The target is a MIP18 family-like domain-containing protein from unclassified Candidatus Omnitrophota, possibly a single domain of it: MALTEQQVMDALKPIEDPELHLGIVDLGLIYGADINPQPEGDDVKLTMTFTSPFCPYGPQLKASVQRTIAAIPGVKNAVVNIVFTPPWDPHTMASEDCKLALGLGWDEDTPEGGTEIERER

The starting design is a 65-residue minibinder: SREYKAMLRRRYRRERREYRAALALYKRRRAVAGGEERALYSEMIELIRPYFEGFEARIKALLAQ

Predicted starting complex, target first:
Amino acid sequence: MALTEQQVMDALKPIEDPELHLGIVDLGLIYGADINPQPEGDDVKLTMTFTSPFCPYGPQLKASVQRTIAAIPGVKNAVVNIVFTPPWDPHTMASEDCKLALGLGWDEDTPEGGTEIERER
Amino acid sequence: SREYKAMLRRRYRRERREYRAALALYKRRRAVAGGEERALYSEMIELIRPYFEGFEARIKALLAQ
Repeated sequence: MALTEQQVMDALKPIEDPELHLGIVDLGLIYGADINPQPEGDDVKLTMTFTSPFCPYGPQLKASVQRTIAAIPGVKNAVVNIVFTPPWDPHTMASEDCKLALGLGWDEDTPEGGTEIERER
Repeated sequence: SREYKAMLRRRYRRERREYRAALALYKRRRAVAGGEERALYSEMIELIRPYFEGFEARIKALLAQ
């Protein structure tokens, strides 16, 4: 009975981005999970990003994700690796429901989709 | 063009302001944190520093063209 990437993703589904209040899995913030079975349990290395590199709640989100993975039965060790490359792009990475919640779902062919929502002052 | 460079300068100033705010916040939280939480904020400070320095270098290179 080996831990699967889908079981990791299922465990992360309830975790929300603290600014958008949308699920981090549905937002497409999880880039991948490497699961390495060991005699005493699995080592899990999760690669993920934030909606912004300077999110004031990034540290707490990272810690919450790490605690959640570490609590999965059979996990010995959990490491969360934060990356900013590739940059998060909701048009290509977010679920259809999240795109609708962000106001993106009606413009299917917009090449600059993420930039309009993230327009800054 | 002049308009393009003005946009780059505005973008740089905004990102620098956000970086400085995040850095200041992480340092404040680290100052009152213990153990693993302190290490978490140190890690985050070192994570965002090269990101911003790379962004800054790229903007400066574009402005020099």

The site centers on a target loop containing F50, P53, F54, C55 and P56. It extends to P59, Q60 and K62 in the following helix, and to I82 and F84 in a strand and the loop beyond it. Two binder helices cover this largely nonpolar surface, with binder E18, Y19, A22, I48, Y51 and F52 gathered around target F54. All structures and outcomes here are computed predictions, untested by experiment.

Each step mutates the baseline, the best design so far. Step 1 makes Y19M in the first helix, where the tyrosine rests against target F54. The variant scores far below the baseline, and the model cannot place it reliably on the target. A flexible methionine is probably a poor substitute for a broad ring beside the target's phenylalanine.

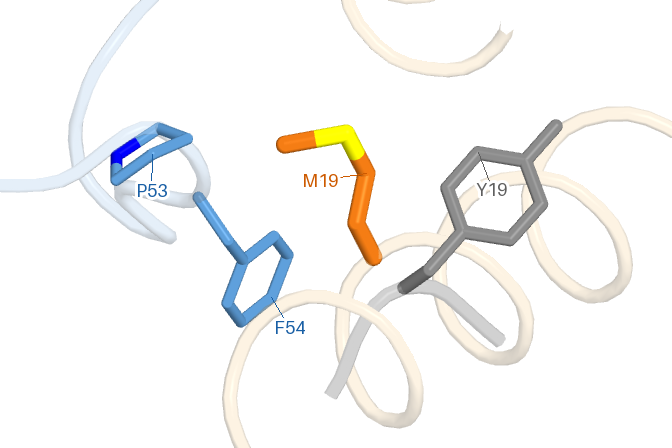
Y19M near target P53 and F54, with the old side chain in gray, the new one in orange and target residues in blue. In every panel, a dashed line is a polar contact in that particular model; the text goes by what most predictions agree on, which may be fewer bonds.

Step 2, E43L, replaces a second-helix glutamate that forms a salt bridge with target K62. The mutation is predicted to be strongly deleterious. No dependable complex emerges, and since leucine cannot pair with lysine, the charge interaction may help to position the binder.

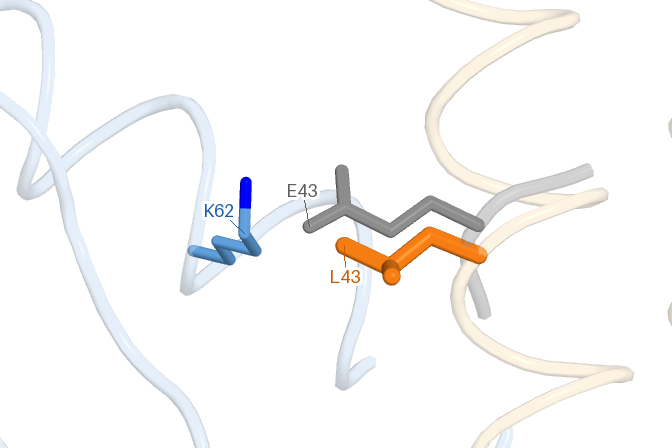
E43L beside target K62.

Step 3 is Y26F. This first-helix tyrosine hydrogen bonds to the backbone of target C55 and lies against target P59. The variant outperforms the baseline in silico, and Y26F is carried forward. The phenylalanine gives up the hydrogen bond and touches both target P56 and P59. Aromatic rings pack well against prolines, which may make the hydroxyl dispensable.

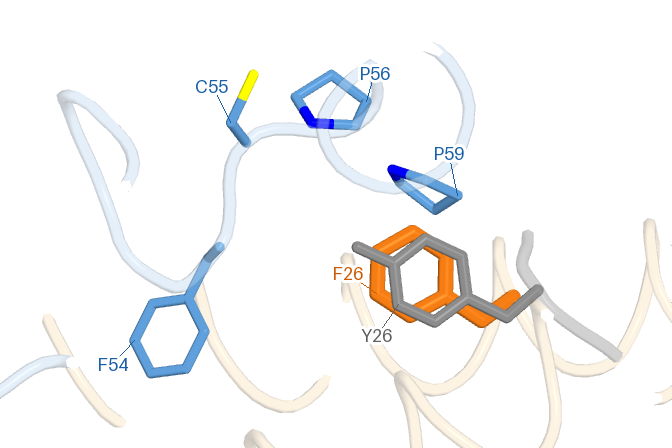
Y26F with target F54, C55, P56 and P59.

Step 4 combines R17Q, at a position with no lasting target contact, and L47W, at a second-helix leucine touching target I82 and F84. The pair scores far below the baseline, leaving the binding mode uncertain. Tryptophan may be too large for the leucine's place, although its effect is not separated from that of R17Q.

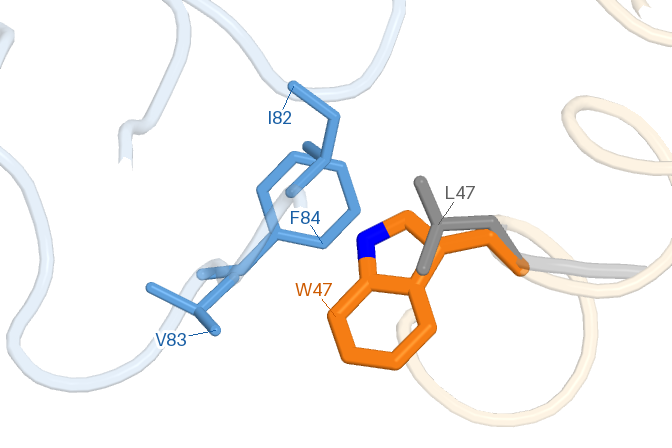
L47W overlaid on the earlier design's pose, with target I82, V83 and F84.

In step 5, E3A removes a charge near the binder's N-terminus, outside the interface. It is predicted to be neutral and is not kept. The alanine also stays clear of the target, and a new contact between binder E15 and target F54 brings no evident gain.

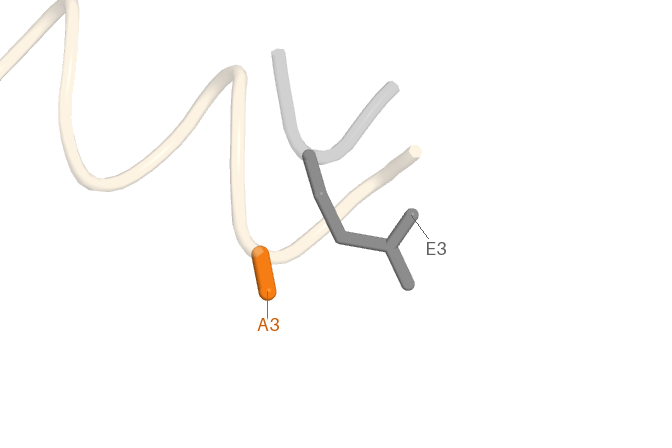
E3A, with no target residue close enough to draw.

Step 6 pairs R11M and L25R in the first helix. R11 only grazes target E118, while L25 sits against target P56. The variant underperforms the baseline in silico. M11 makes no stable contact, and R25 retains target P56 while hydrogen bonding to the backbone of target F54. Binder E15 also reaches that phenylalanine, but binder F52 leaves it and binder L40 leaves target P59. The lost nonpolar packing may outweigh the added hydrogen bond, though neither mutation is tested alone.

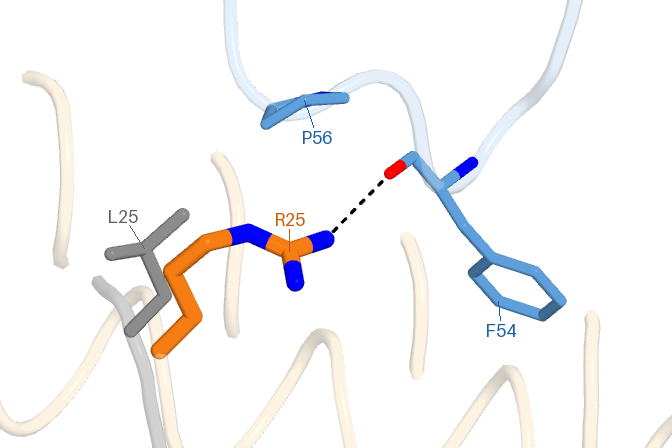
L25R with target F54 and P56.

Step 7 introduces R2E and V32S at first-helix positions that do not engage the target. The variant scores about level with the baseline, which stays in place. Neither new residue makes a steady contact, consistent with tolerance at these positions.

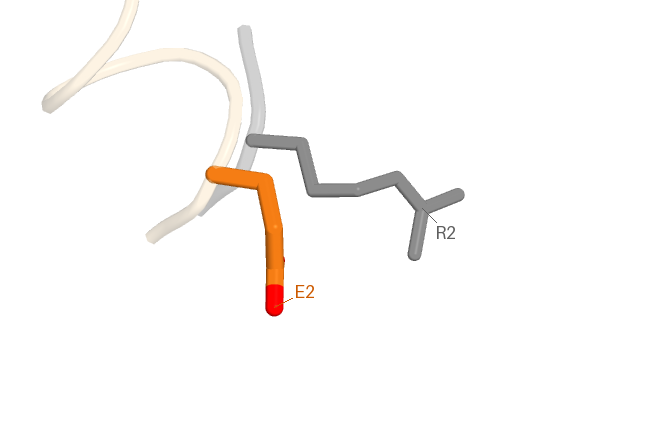
R2E, with no target residue in drawing range.

Step 8 changes one non-contacting residue in each helix, with K27L and S42A. Together they are predicted to be neutral, and neither is retained. Both remain off the interface, where added hydrophobicity presumably has little to offer.

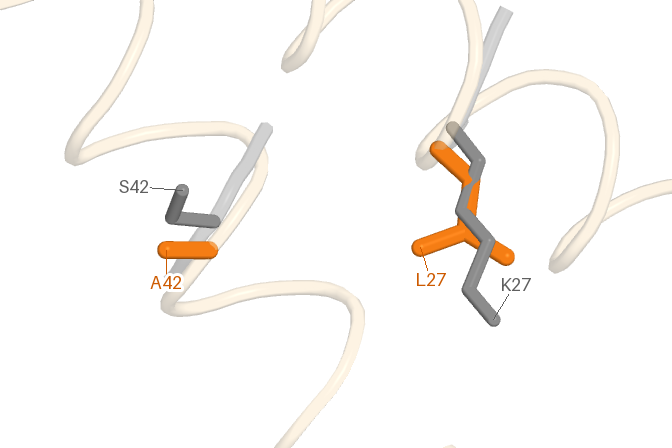
K27L and S42A, with no target residue near enough to show.

Step 9, F52L, alters a second-helix ring that packs against target F54. The variant underperforms heavily in silico and has no well-defined position on the target. Leucine is also hydrophobic, so the size or flat face of the ring probably matters here.

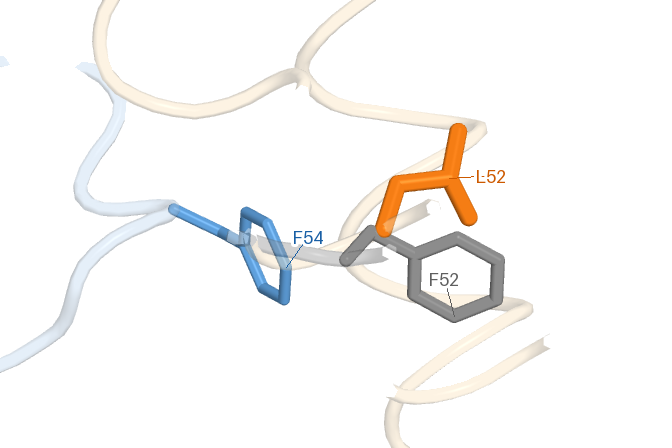
F52L overlaid on the earlier design's pose, with target F54.

Step 10 makes M7W and A22F. M7 lies outside the interface, whereas A22 directly meets target F54. The pair is predicted to be strongly deleterious, and no reliable complex is obtained. A ring at position 22 could occupy the space that the target's own ring needs, but a contribution from M7W cannot be excluded.

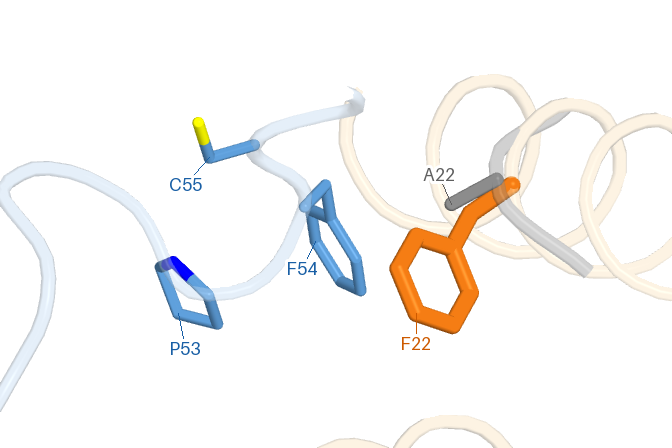
A22F with target P53, F54 and C55.

Step 11 brings P50V and R58E into the binder's second helix, where neither original residue has a steady target contact. The variant scores above the baseline, and both mutations join Y26F. The new residues do not engage the target either, so contacts do not explain the gain. Replacing proline restores a backbone hydrogen bond donor and may steady the helix, while the charge reversal could also contribute.

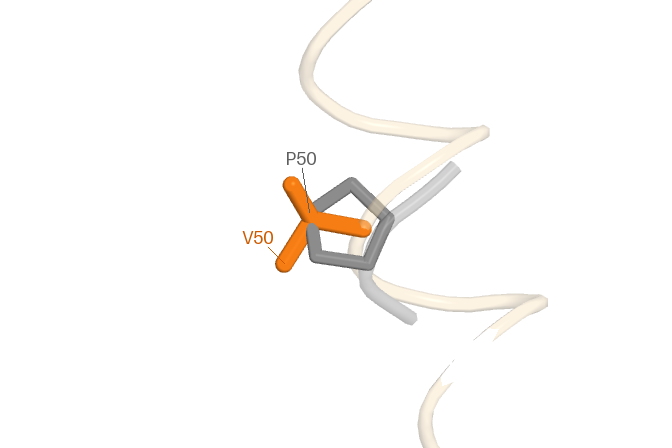
P50V, with no target residue close enough to draw.

Step 12 combines L47Y and F52T. In the new baseline, L47 touches target I82 and F52 touches target F54. This variant scores far below the baseline and cannot be placed with confidence. The result echoes the earlier variants that enlarge residue 47 or remove the ring at 52, and either change might be responsible.

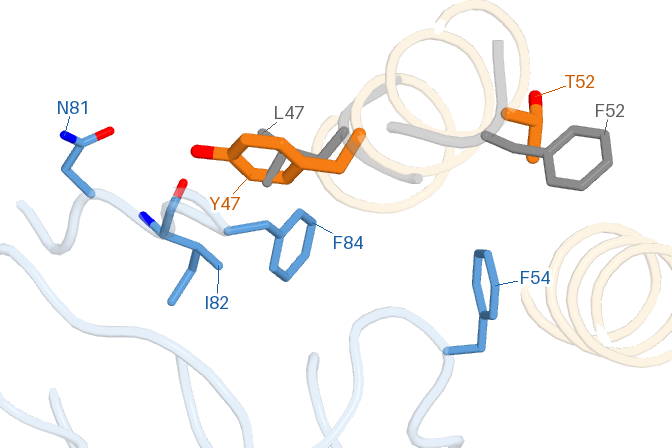
L47Y and F52T overlaid on the earlier design's pose, with target F54, N81, I82 and F84.

Step 13 tests R11L and E56K, at binder positions without persistent target contacts. Performance in silico is essentially unchanged, and the baseline stands. Neither replacement settles against the target, which may be why the shifts in charge matter little.

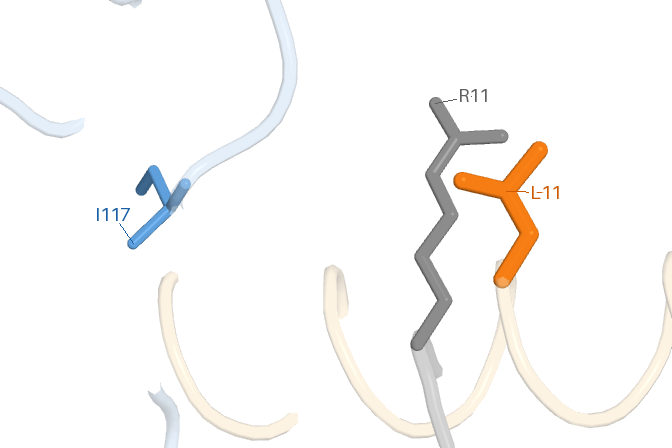
R11L near target I117.

Step 14 couples L47Y with Y51Q. L47 contacts target I82, and Y51 spans target P53, F54 and F84. The combination is predicted to be strongly deleterious, with no trustworthy arrangement of the two chains. Polar glutamine probably cannot replace a ring among these nonpolar residues, and tyrosine may also crowd position 47.

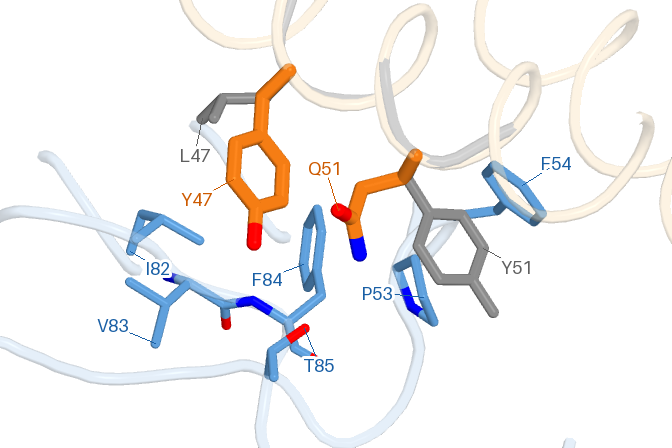
L47Y and Y51Q overlaid on the earlier design's pose, with target residues including P53, F54, I82 and F84.

Step 15 makes Y51M alone, again replacing the ring that meets target P53, F54 and F84. The variant scores far below the baseline, and its placement is unresolved. A flexible nonpolar chain appears insufficient, suggesting that bridging these target loops takes a rigid, flat side chain.

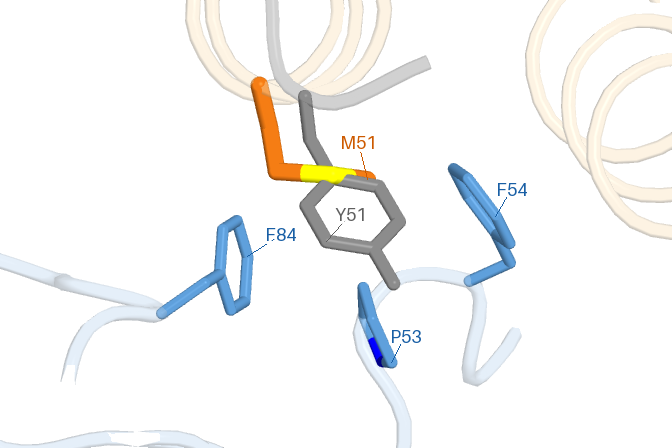
Y51M with target P53, F54 and F84.

Step 16, F26Y, restores the original tyrosine where phenylalanine lies against target P56 and P59. The reversal is predicted to be neutral, so F26 stays. The tyrosine regains its hydrogen bond to the backbone of target C55 and now touches both prolines. The advantage of phenylalanine in step 3 thus seems to depend on context, and either ring may serve if it covers both.

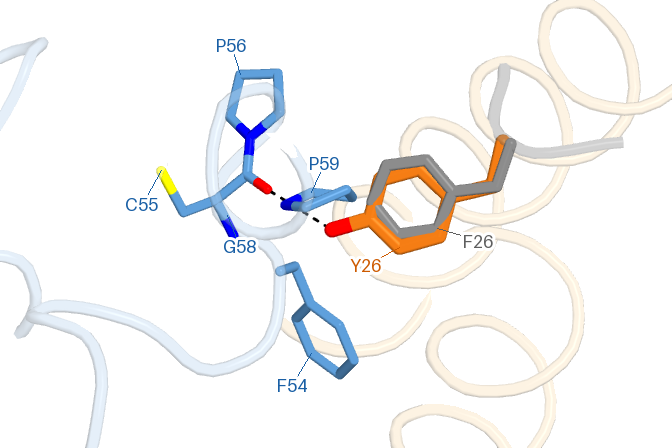
F26Y with target F54, C55, P56, G58 and P59.

Step 17 makes M44F and Y51F in the second helix. M44 contacts target F50 and P59, and Y51 contacts target P53, F54 and F84. The variant outperforms the baseline in silico, and both mutations are carried forward. F44 keeps the methionine's partners and adds target G58 and K62, while F51 preserves the tyrosine's contacts. A ring at 44 may fill the space beside the target glycine more fully, although the gain cannot be assigned to either mutation alone.

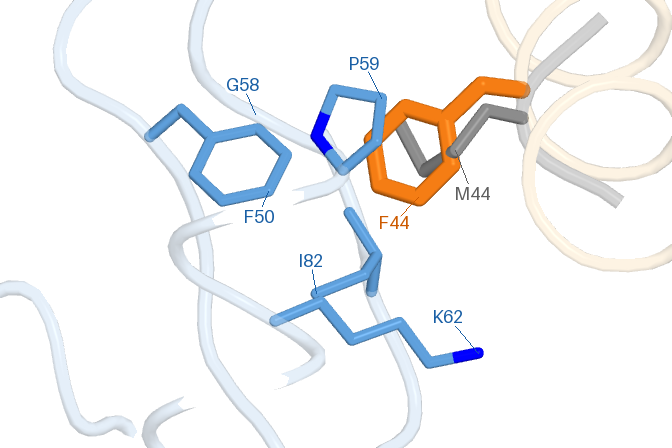
M44F with target F50, G58, P59, K62 and I82.

Step 18, F26V, puts a small branched residue in place of the ring on target P56 and P59. It underperforms in silico by a wide margin. Valine reaches only target P56, and binder F44 loses its contact with target K62. The side chain is probably too short to span both prolines, with effects on neighboring packing.

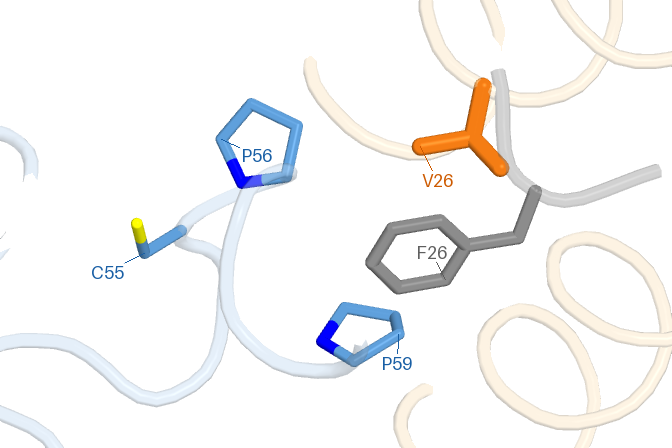
F26V with target C55, P56 and P59.

Step 19 combines V32T and V50P, replacing two binder valines that lack steady target contacts. The variant scores below the baseline and is not kept. Neither new residue engages the target, and binder L47 regains target F84, so contacts do not account for the decline. Together with step 11, this suggests that proline at 50 disturbs the helix, though neither step isolates it.

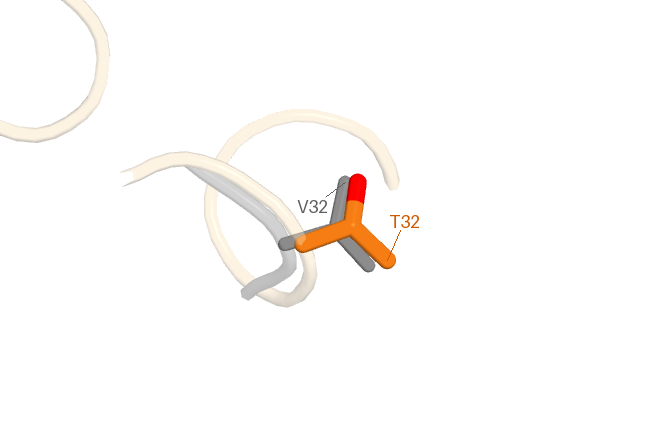
V32T, with no target residue in drawing range.

The best design overall comes from step 17 and carries Y26F, M44F, P50V, Y51F and R58E. It scores far above the starting design, and its interface is predicted with confidence.

Final sequence: SREYKAMLRRRYRRERREYRAALALFKRRRAVAGGEERALYSEFIELIRVFFEGFEAEIKALLAQ

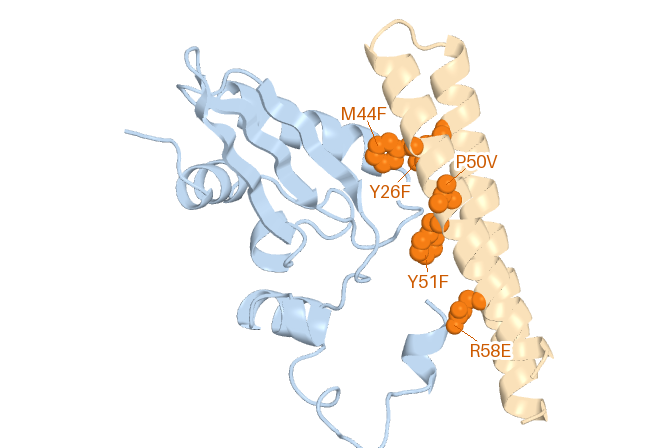
The final complex, with the target in pale blue, the binder in pale orange and side chains that differ from the start as orange spheres.

The predictions favor a binder that encloses target F54 with aromatic residues at 19, 51 and 52, supported by E18, I48 and, probably, a small residue at 22. They also favor a ring at binder position 26, either phenylalanine or tyrosine, across target P56 and P59. Phenylalanine at 44, tested together with phenylalanine at 51, suits the patch around target F50 and G58, and glutamate at 43 supplies the salt bridge to target K62. Leucines at binder positions 25 and 47 and a proline-free second helix appear preferable, although that evidence comes from paired mutations.

The changes to avoid are replacing interface rings with non-aromatic side chains, even hydrophobic ones, removing the charge at 43 and, less certainly, adding bulk at 22 or 47. Extra hydrogen bonds to the backbone of the target loop bring no predicted advantage in these variants, and most changes away from the interface are neutral. What the predictions chiefly favor is close, well-fitted packing around the target's F54 and its neighboring prolines.